# Nanobody substitutions against an SseB N-terminal domain protein

The target was a bacterial SseB protein N-terminal domain-containing protein.

Target sequence: MEKLEQFIEEWNENDSETKKAFIEIMEHLKAMEGIKLDFIARPGVSYSLRPRHPGQEKRPLFAMADVIDDDPEARWLSVCFYEDMITDPDEMGDLIPGGLLGSDGYCFDLDEYDAEGVIYLKDRLTEAYKRASE

Starting nanobody, numbered sequentially rather than by an antibody scheme: QVQLQESGGGLVQPGGSLRLSCTASESLSRINLMGWYRQISGKERELVARIDLRSDYTDYSDSVKGRFTITRDNTKNTVYLQMNSLKRGDTAVYYCNAIQRRRGGTNDIWGQGTQVTVSS

Predicted complex (target, then binder):
Amino acid sequence: MEKLEQFIEEWNENDSETKKAFIEIMEHLKAMEGIKLDFIARPGVSYSLRPRHPGQEKRPLFAMADVIDDDPEARWLSVCFYEDMITDPDEMGDLIPGGLLGSDGYCFDLDEYDAEGVIYLKDRLTEAYKRASE
Amino acid sequence: QVQLQESGGGLVQPGGSLRLSCTASESLSRINLMGWYRQISGKERELVARIDLRSDYTDYSDSVKGRFTITRDNTKNTVYLQMNSLKRGDTAVYYCNAIQRRRGGTNDIWGQGTQVTVSS
């Protein structure tokens, strides 16, 4: 909570505008009813936004929205899902070994702001949320 | 870019043991996933064991469960594969693999492989 707000405040935007993309994804998640949103900071490695729904008994989250921070001047985003919780009609994602905690993740990467790309990710987040709330 | 150095392969009799080592060129705290794959002659490379370095969750192929154990030593930047009760079917080239998420995407890094031969 406080660490997430501090991270946003201290993140200097650059030409890629990945901060803008992350904020739009974060706001989309915060608008979801009935979720718990955890934030895990690993400076120099990644900052991880982890939504879960209380109805999930087996899985610790329904998505994982990471800011990759090995170069703080060139941060990029990776949003990962369990493959069975989403569709990928435009075939934009890839299965990444260890993309989620303790399992492979189906991940979508953004290294610059792209309004259509952000909308596509929000749609995937909505799909995962609906599956988690069922 | 991270580099991986494997060691510990060799010739062993059935029922014997070996320990493979894989040392990373940077801290394990900067790596998401490390593990071992093997290539049995004439077959595709297959997972043997892997560890998620963020959580310590491990994953083993069914063929090695109960016989092989993957562990880590952060102070040496090294992941180990303890291979017990070795069978002739375990003969293969064993490759260390690391997955790292960095600027420019996912780095999928492989060692050069080490031969394990189980034979009398």
């Amino acid at each position: 909570m406080e660490k997430l707000e501090q991270f946003i405040e201290e993140w200097n935007e650059n030409d890629s505008e990945t901060k803008k993309a992350f904020i739009e994804i974060m706001e989309h998640l915060k608008a979801m009813e009935g979720i718990k949103l955890d934030f895990i900071a690993r400076p120099g490695v990644s900052y991880s936004l982890r939504p879960r729904h209380p109805g999930q008994e087996k899985r610790p989250l329904f998505a994982m929205a990471d800011v990759i921070d090995d170069d703080p001047e060139a941060r990029w985003l990776s949003v990962c899902f369990y493959e069975d919780m989403i569709t990928d009609p435009d075939e934009m994602g890839d299965l990444i070994p260890g993309g989620l905690l303790g399992s492979d993740g189906y991940c979508f990467d953004l290294d610059e702001y792209d309004a259509e790309g952000v909308i596509y990710l929000k749609d995937r987040l909505t799909e995962a949320y609906k599956r988690a709330s069922e | 870019q991270v580099q991986l150095q494997e060691s510990g392969g060799g010739l062993v009799q059935p029922g014997g043991s070996l320990r493979l080592s894989c040392t990373a060129s940077e801290s394990l705290s900067r790596i998401n996933l490390m593990g071992w794959y093997r290539q049995i002659s004439g077959k595709e490379r297959e997972l043997v064991a892997r560890i998620d370095l963020r959580s310590d969750y491990t994953d083993y192929s069914d063929s090695v469960k109960g016989r092989f154990t993957i562990t880590r030593d952060n102070t040496k930047n090294t992941v180990y594969l303890q291979m017990n009760s070795l069978k002739r079917g375990d003969t293969a080239v064993y490759y260390c693999n690391a997955i790292q998420r960095r600027r420019g995407g996912t780095n999928d890094i492989w060692g050069q492989g080490t031969q394990v031969t189980v034979s009398s």

All structures and outcomes described here were computed, and none was confirmed by experiment.

## CDR3 beside the target's Trp76

The first variant carried Arg103→Pro in CDR3. In the starting design, Arg103 lay against the target's Asp71 in a salt bridge, and its backbone hydrogen-bonded to Asp70. The prediction was that, should proline be adopted, the target would be held more tightly. Pro103 rested against the target's Trp76 and Asp111, while binder Arg102 also met Trp76 and binder Leu33 reached target Gly98. Proline stiffens a loop and fits well against aromatic rings, which may have outweighed the lost salt bridge. This variant became the baseline.

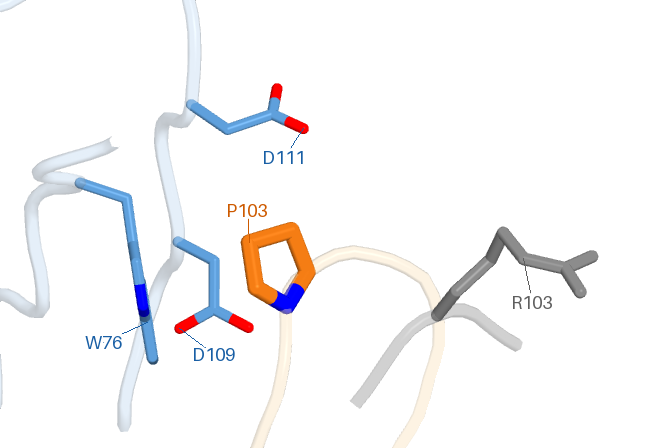
Arg103→Pro with the old binder laid onto the new pose, showing the old side chain in gray, the new one in orange and target Trp76, Asp109 and Asp111 in blue. Throughout, dashed lines are the polar contacts of just the one model drawn; some don't hold up in repeat predictions, and the text doesn't count them.

Arg101→Gln changed a CDR3 residue that hydrogen-bonded to the target's Ser78, touched Ile96 and Cys107, and formed a salt bridge with Asp109. With glutamine, the predicted affinity rose. Gln101 kept the bond to Ser78 and settled against target Trp76. Binder Ile99 gained contact with target Pro97, and binder Thr106 with target Asp94 and Ile96. The shorter polar side chain probably let the loop sit closer without giving up the hydrogen bond. The substitution was carried forward.

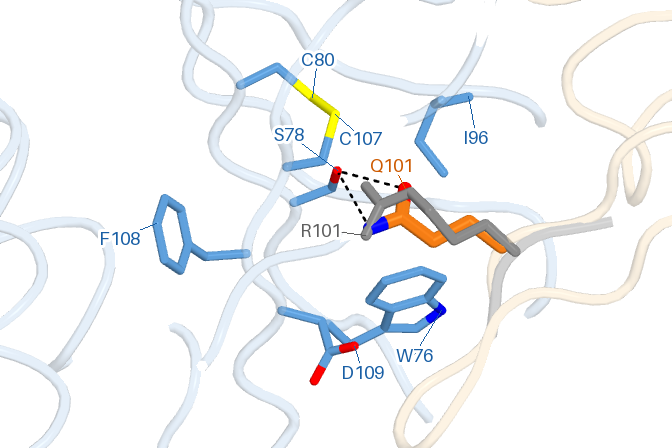
Arg101→Gln among target residues including Trp76, Ser78, Ile96 and Asp109.

## The CDRs around the target's Val45, Ile96 and Gly98

Leu53→Trp replaced a CDR2 leucine that only grazed the target's Val45. The variant showed far poorer predicted binding and was dropped. It could not be placed on the target with confidence, so no contacts were available to explain the result. One possibility is that the large indole ring did not fit the bound shape of CDR2.

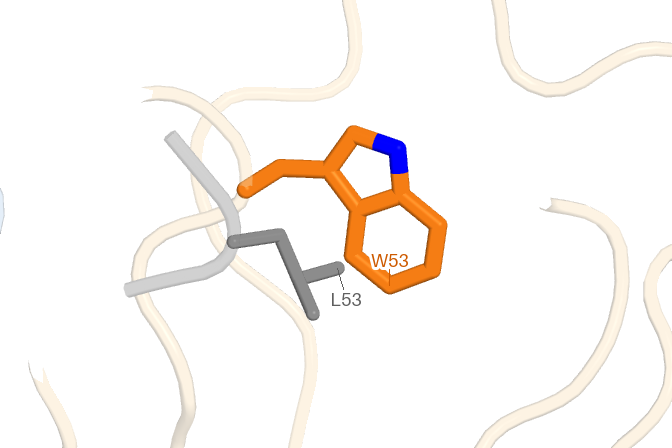
Leu53→Trp, with no target residue close enough to be drawn.

Thr106→Ile altered a CDR3 residue that hydrogen-bonded to the target's Asp94 and leaned on Ile96. With isoleucine in place, the target was expected to be held more tightly. Ile106 gave up the hydrogen bond but packed against both residues. Binder Gln101 also reached Ile96, and the backbone of binder Gly104 bonded to target Asp109. Isoleucine keeps threonine's branched shape and adds nonpolar surface, which likely suited the patch around Ile96. It joined the baseline.

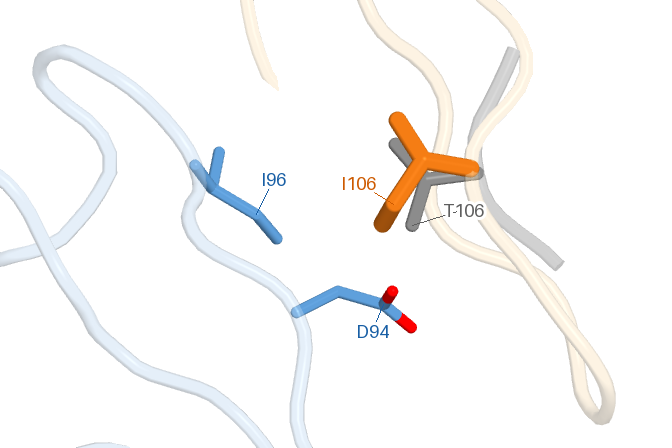
Thr106→Ile beside target Asp94 and Ile96.

Leu33→Val shortened a CDR1 side chain that lay against the target's Gly98. With valine, the computed affinity increased. Val33 still touched Gly98, while binder Asn32 gained contact with target Ile96, and binder Arg50 met Gly98 and formed a salt bridge with target Asp104. A glycine leaves the target's backbone open to close approach, and the smaller valine may have let its neighbors draw in. This substitution was also retained.

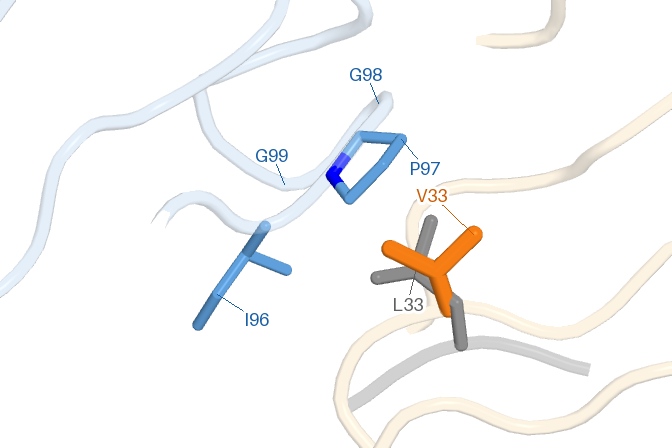
Leu33→Val facing target Ile96, Pro97, Gly98 and Gly99.

## CDR3 along the target's strands

Gln101→Leu replaced a glutamine that, in the baseline, touched the target's Trp76 and Ile96 and hydrogen-bonded to Ser78 and the backbone of Phe108. The variant showed poorer modelled binding, and glutamine stayed. Leu101 preserved the packing but made neither hydrogen bond, and binder Asp52 lost its bond to the backbone of target Gly102. The site appeared to need a polar tip as well as a side chain of suitable size.

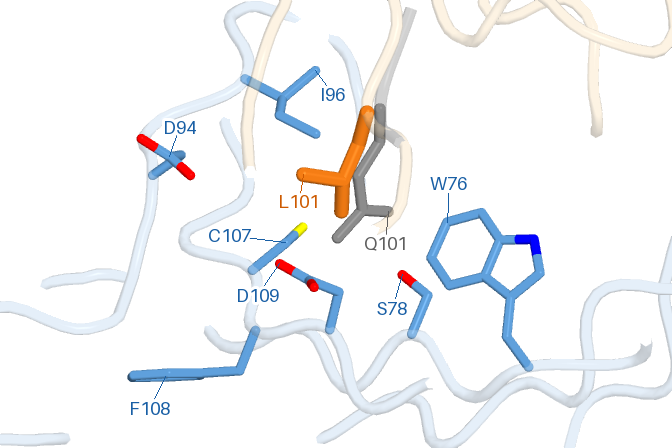
Gln101→Leu among target residues including Trp76, Ser78, Ile96 and Phe108.

Ile106→Arg put a positive charge where isoleucine had rested on the target's Asp94 and Ile96. Were arginine adopted, the target was predicted to be held more weakly, so the baseline kept isoleucine. Arg106 touched both residues, reached target Pro97 and bonded to the backbone of Leu95, but formed no salt bridge with Asp94. Binder Arg50 lost contact with Pro97, and binder Ser55 with target Leu101. The long, charged side chain may have made its new contacts at the expense of the fit of CDR2.

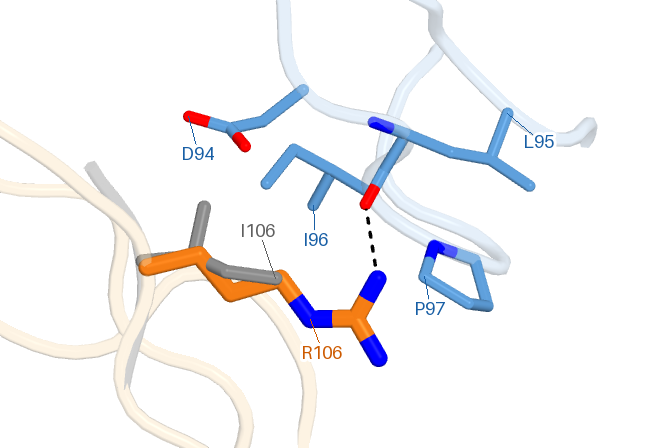
Ile106→Arg alongside target Asp94, Leu95, Ile96 and Pro97.

## CDR2 at the target's glycine-rich loop, and the tip of CDR3

Ser55→Pro changed a CDR2 residue in contact with the target's Leu101. With proline, the predicted affinity fell, and the variant was set aside. Pro55 still touched Leu101, but binder Asp52 lost its hydrogen bond to the backbone of target Gly102 and came against Gly99. Proline's restricted backbone may have bent CDR2 away from its preferred bonding geometry.

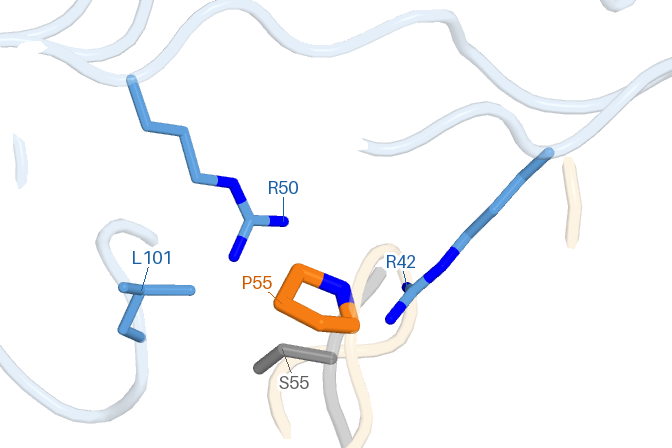
Ser55→Pro with Arg42, Arg50 and Leu101 of the target.

Tyr57→Lys exchanged a CDR2 aromatic ring that also lay on the target's Leu101. The variant showed essentially unchanged predicted binding, and tyrosine remained. Lys57 maintained the contact, although binder Asn32 no longer touched target Ile96. The hydrocarbon stretch of lysine apparently served about as well as the ring.

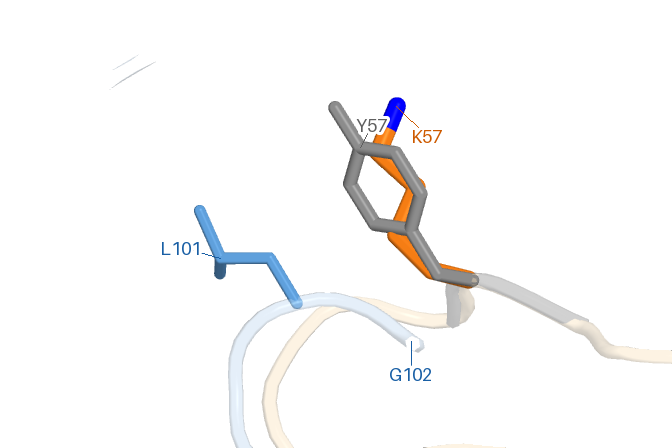
Tyr57→Lys next to target Leu101 and Gly102.

Arg102→Leu removed a charge from the tip of CDR3, where arginine made only glancing contact with the target's Trp76 and Asp109. With leucine there, the target was expected to be held about equally tightly, and the baseline stood. Leu102 brushed the same residues just as lightly, suggesting that neither side chain contributed much.

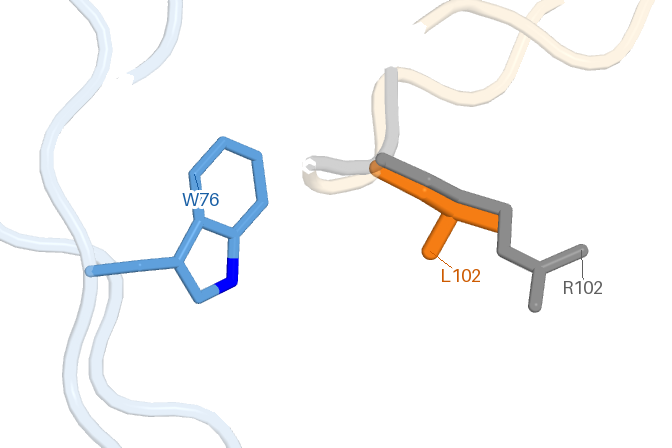
Arg102→Leu near target Trp76.

Asp52→Glu lengthened the CDR2 side chain that hydrogen-bonded to the backbone of the target's Leu101 and Gly102. With glutamate, the computed affinity stayed about where it was, so aspartate was kept. Glu52 made both bonds and touched target Gly99. Binder Arg54 gained contact with target Ile68, while binder Arg50 and Ser55 lost theirs with target Pro97 and Leu101, respectively. The extra length seemed tolerable because a carboxylate still reached the loop's backbone.

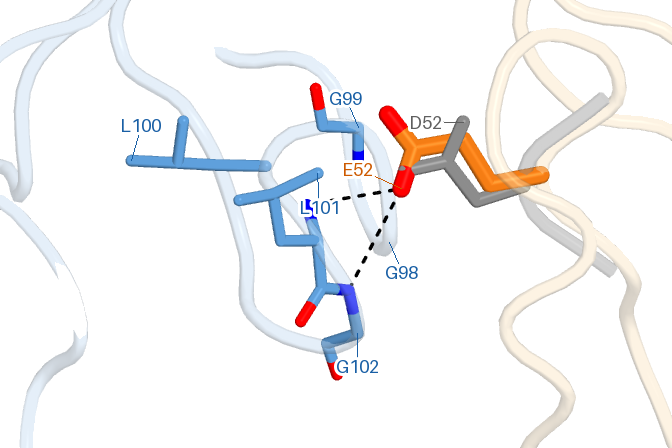
Asp52→Glu against the target loop from Gly98 to Gly102.

Gly104→Met added a side chain to a CDR3 residue whose backbone hydrogen-bonded to the target's Asp109. The variant showed weaker predicted binding and was not retained. Met104 made the same bond and nothing new, so the contacts did not explain the decline. Glycine can adopt backbone angles that strain other residues, and this turn may have relied on that freedom.

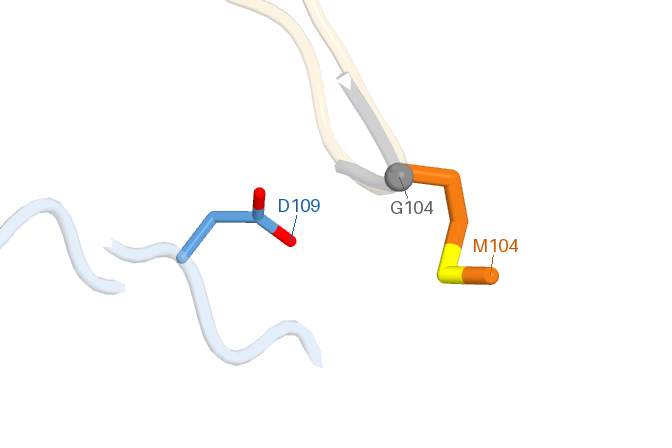
Gly104→Met beside target Asp109.

Asp52→Phe put an aromatic ring in place of the carboxylate bonded to the backbone of target Leu101 and Gly102. Were phenylalanine adopted, the target was predicted to be held far more weakly, and the baseline was left alone. No reliable bound arrangement emerged, so new contacts could not be assigned. The ring cannot make aspartate's hydrogen bonds, a plausible cause that its bulk may have compounded.

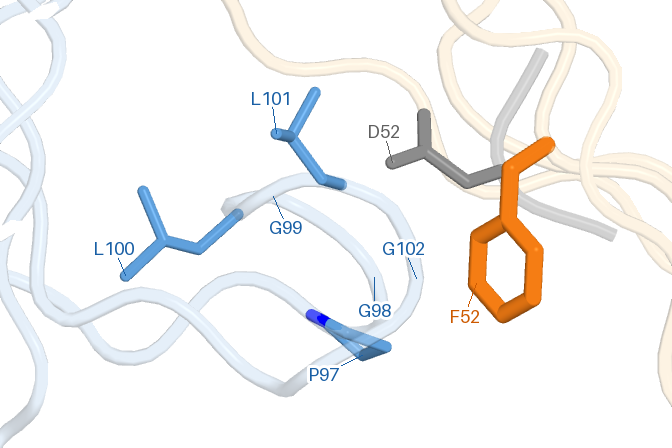
Asp52→Phe with target residues Pro97 through Gly102.

Arg102→His changed the CDR3 arginine that skimmed the target's Trp76 and Asp109. With histidine, the modelled affinity was much as before, and arginine stayed. His102 remained at the margin of both residues, although binder Asp52 lost its bond to the backbone of target Gly102. The similar results for arginine, leucine and histidine suggested that this side chain mattered little to the interface.

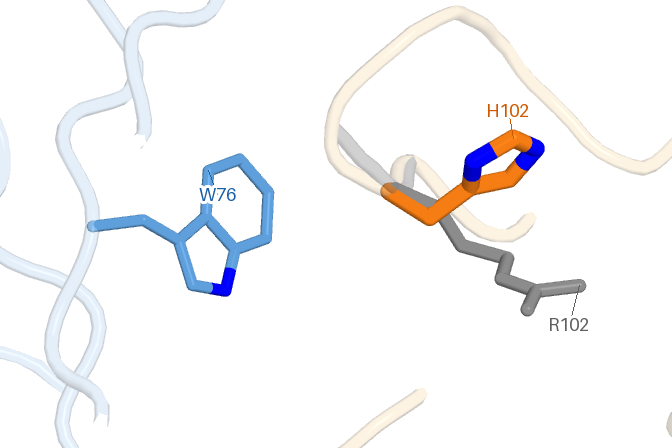
Arg102→His near target Trp76.

Pro103→Asp replaced the CDR3 proline that sat against the target's Trp76 and Asp111. The variant showed poorer predicted binding and was discarded. Asp103 found no stable partner, and contacts shifted elsewhere. Binder Ser27 and Ser29 met target Asp70, and binder Arg54 met target Ile68, while binder Arg50 lost its packing against target Pro97 and Gly98 and its salt bridge with Asp104. Losing the rigid ring probably unsettled the loop, and the target's nearby Asp109 and Asp111 may have repelled the new charge.

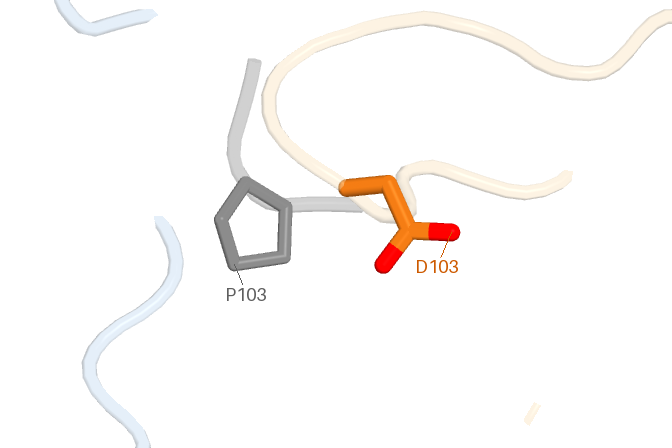
Pro103→Asp with the old binder laid onto the new pose and no target residue near enough to be drawn.

Asp52→Leu substituted a nonpolar side chain of similar shape for the aspartate that bonded to the backbone of target Leu101 and Gly102. With leucine in place, the target was expected to be held far more weakly, so aspartate remained. Leu52 touched target Gly98, Leu101 and Gly102 without hydrogen-bonding to them. Binder Val33 lost contact with Gly98, and binder Arg50 with target Pro97 and Gly98. Filling the space was apparently no substitute for pairing with the loop's polar backbone.

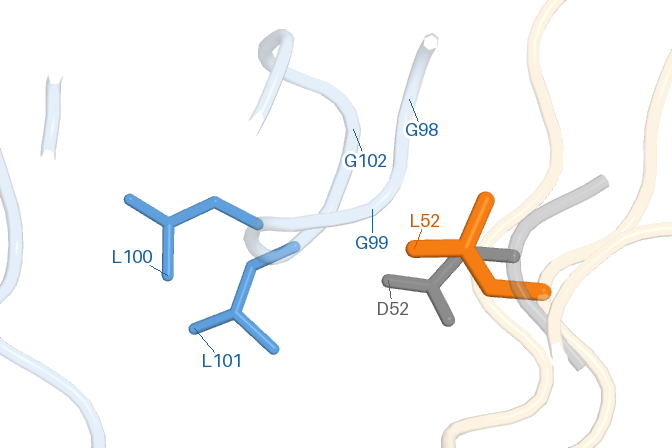
Asp52→Leu facing target residues Gly98 through Gly102.

Asp52→Gly removed that side chain altogether, leaving no carboxylate opposite the backbone of target Leu101 and Gly102. With glycine, the predicted affinity fell sharply, and the baseline was unchanged. Gly52 had no lasting contact with the target, binder Asn32 parted from target Ile96, and binder Arg50 from target Gly98. Since glycine, leucine and phenylalanine all fared badly while glutamate was tolerated, the missing carboxylate was a likelier common cause than size.

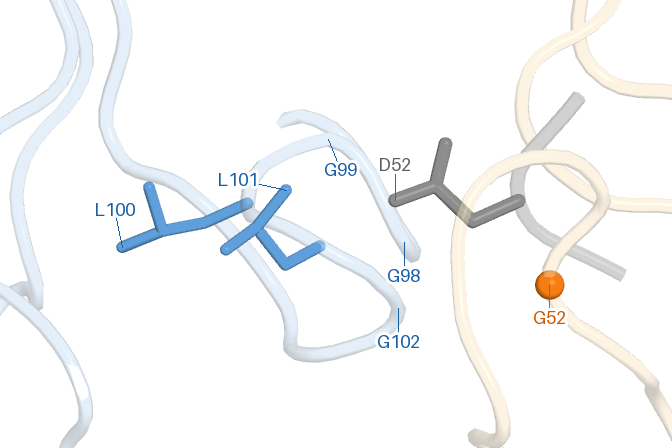
Asp52→Gly beside the target loop from Gly98 to Gly102.

## The whole interface

The best design overall carried Leu33→Val + Arg101→Gln + Arg103→Pro + Thr106→Ile. It was predicted to bind far better than the starting nanobody, and its interface was modelled with confidence.

Final sequence: QVQLQESGGGLVQPGGSLRLSCTASESLSRINVMGWYRQISGKERELVARIDLRSDYTDYSDSVKGRFTITRDNTKNTVYLQMNSLKRGDTAVYYCNAIQQRPGGINDIWGQGTQVTVSS

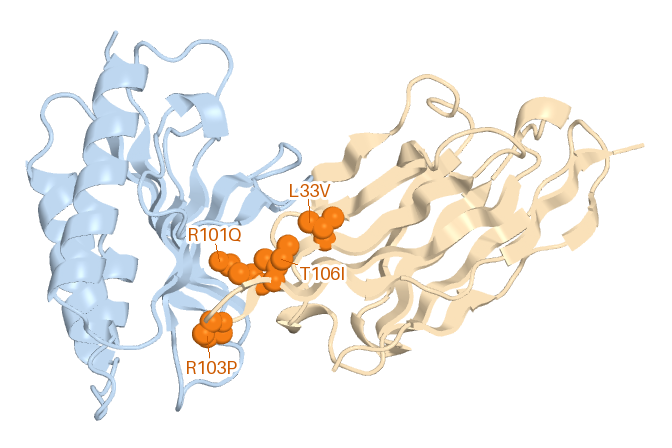
The whole final complex, with the target in pale blue, the binder in pale orange and the side chains that differ from the start as orange spheres.

At the target's glycine-rich loop, the predictions favored an acidic side chain at binder position 52, either Asp or Glu, bonded to the backbone of Leu101 and Gly102. They also preferred the compact Val to Leu at binder position 33, against target Gly98. Binder Arg50 touched the same loop and paired with target Asp104, and binder Arg30 paired with target Asp70, but neither arginine was varied.

In CDR3, the predictions favored a neutral, polar Gln101 to bond with the target's Ser78 and Phe108 backbone, and a rigid Pro103 against target Trp76. They also favored a flexible Gly104 beside target Asp109 and a branched, nonpolar Ile106 on target Ile96. Although this face of the target carries several aspartates, arginine was the poorer choice at binder positions 101, 103 and 106, so close fit seemed to count for more than opposite charge. Binder position 102 tolerated Leu and His, and position 57 tolerated Lys.

The binder changes to avoid, by these predictions, were above all removing the carboxylate at 52 and placing a bulky Trp at 53. Smaller but clear penalties came with Pro at 55, nonpolar Leu at 101, acidic Asp at 103 and Met in place of the glycine at 104.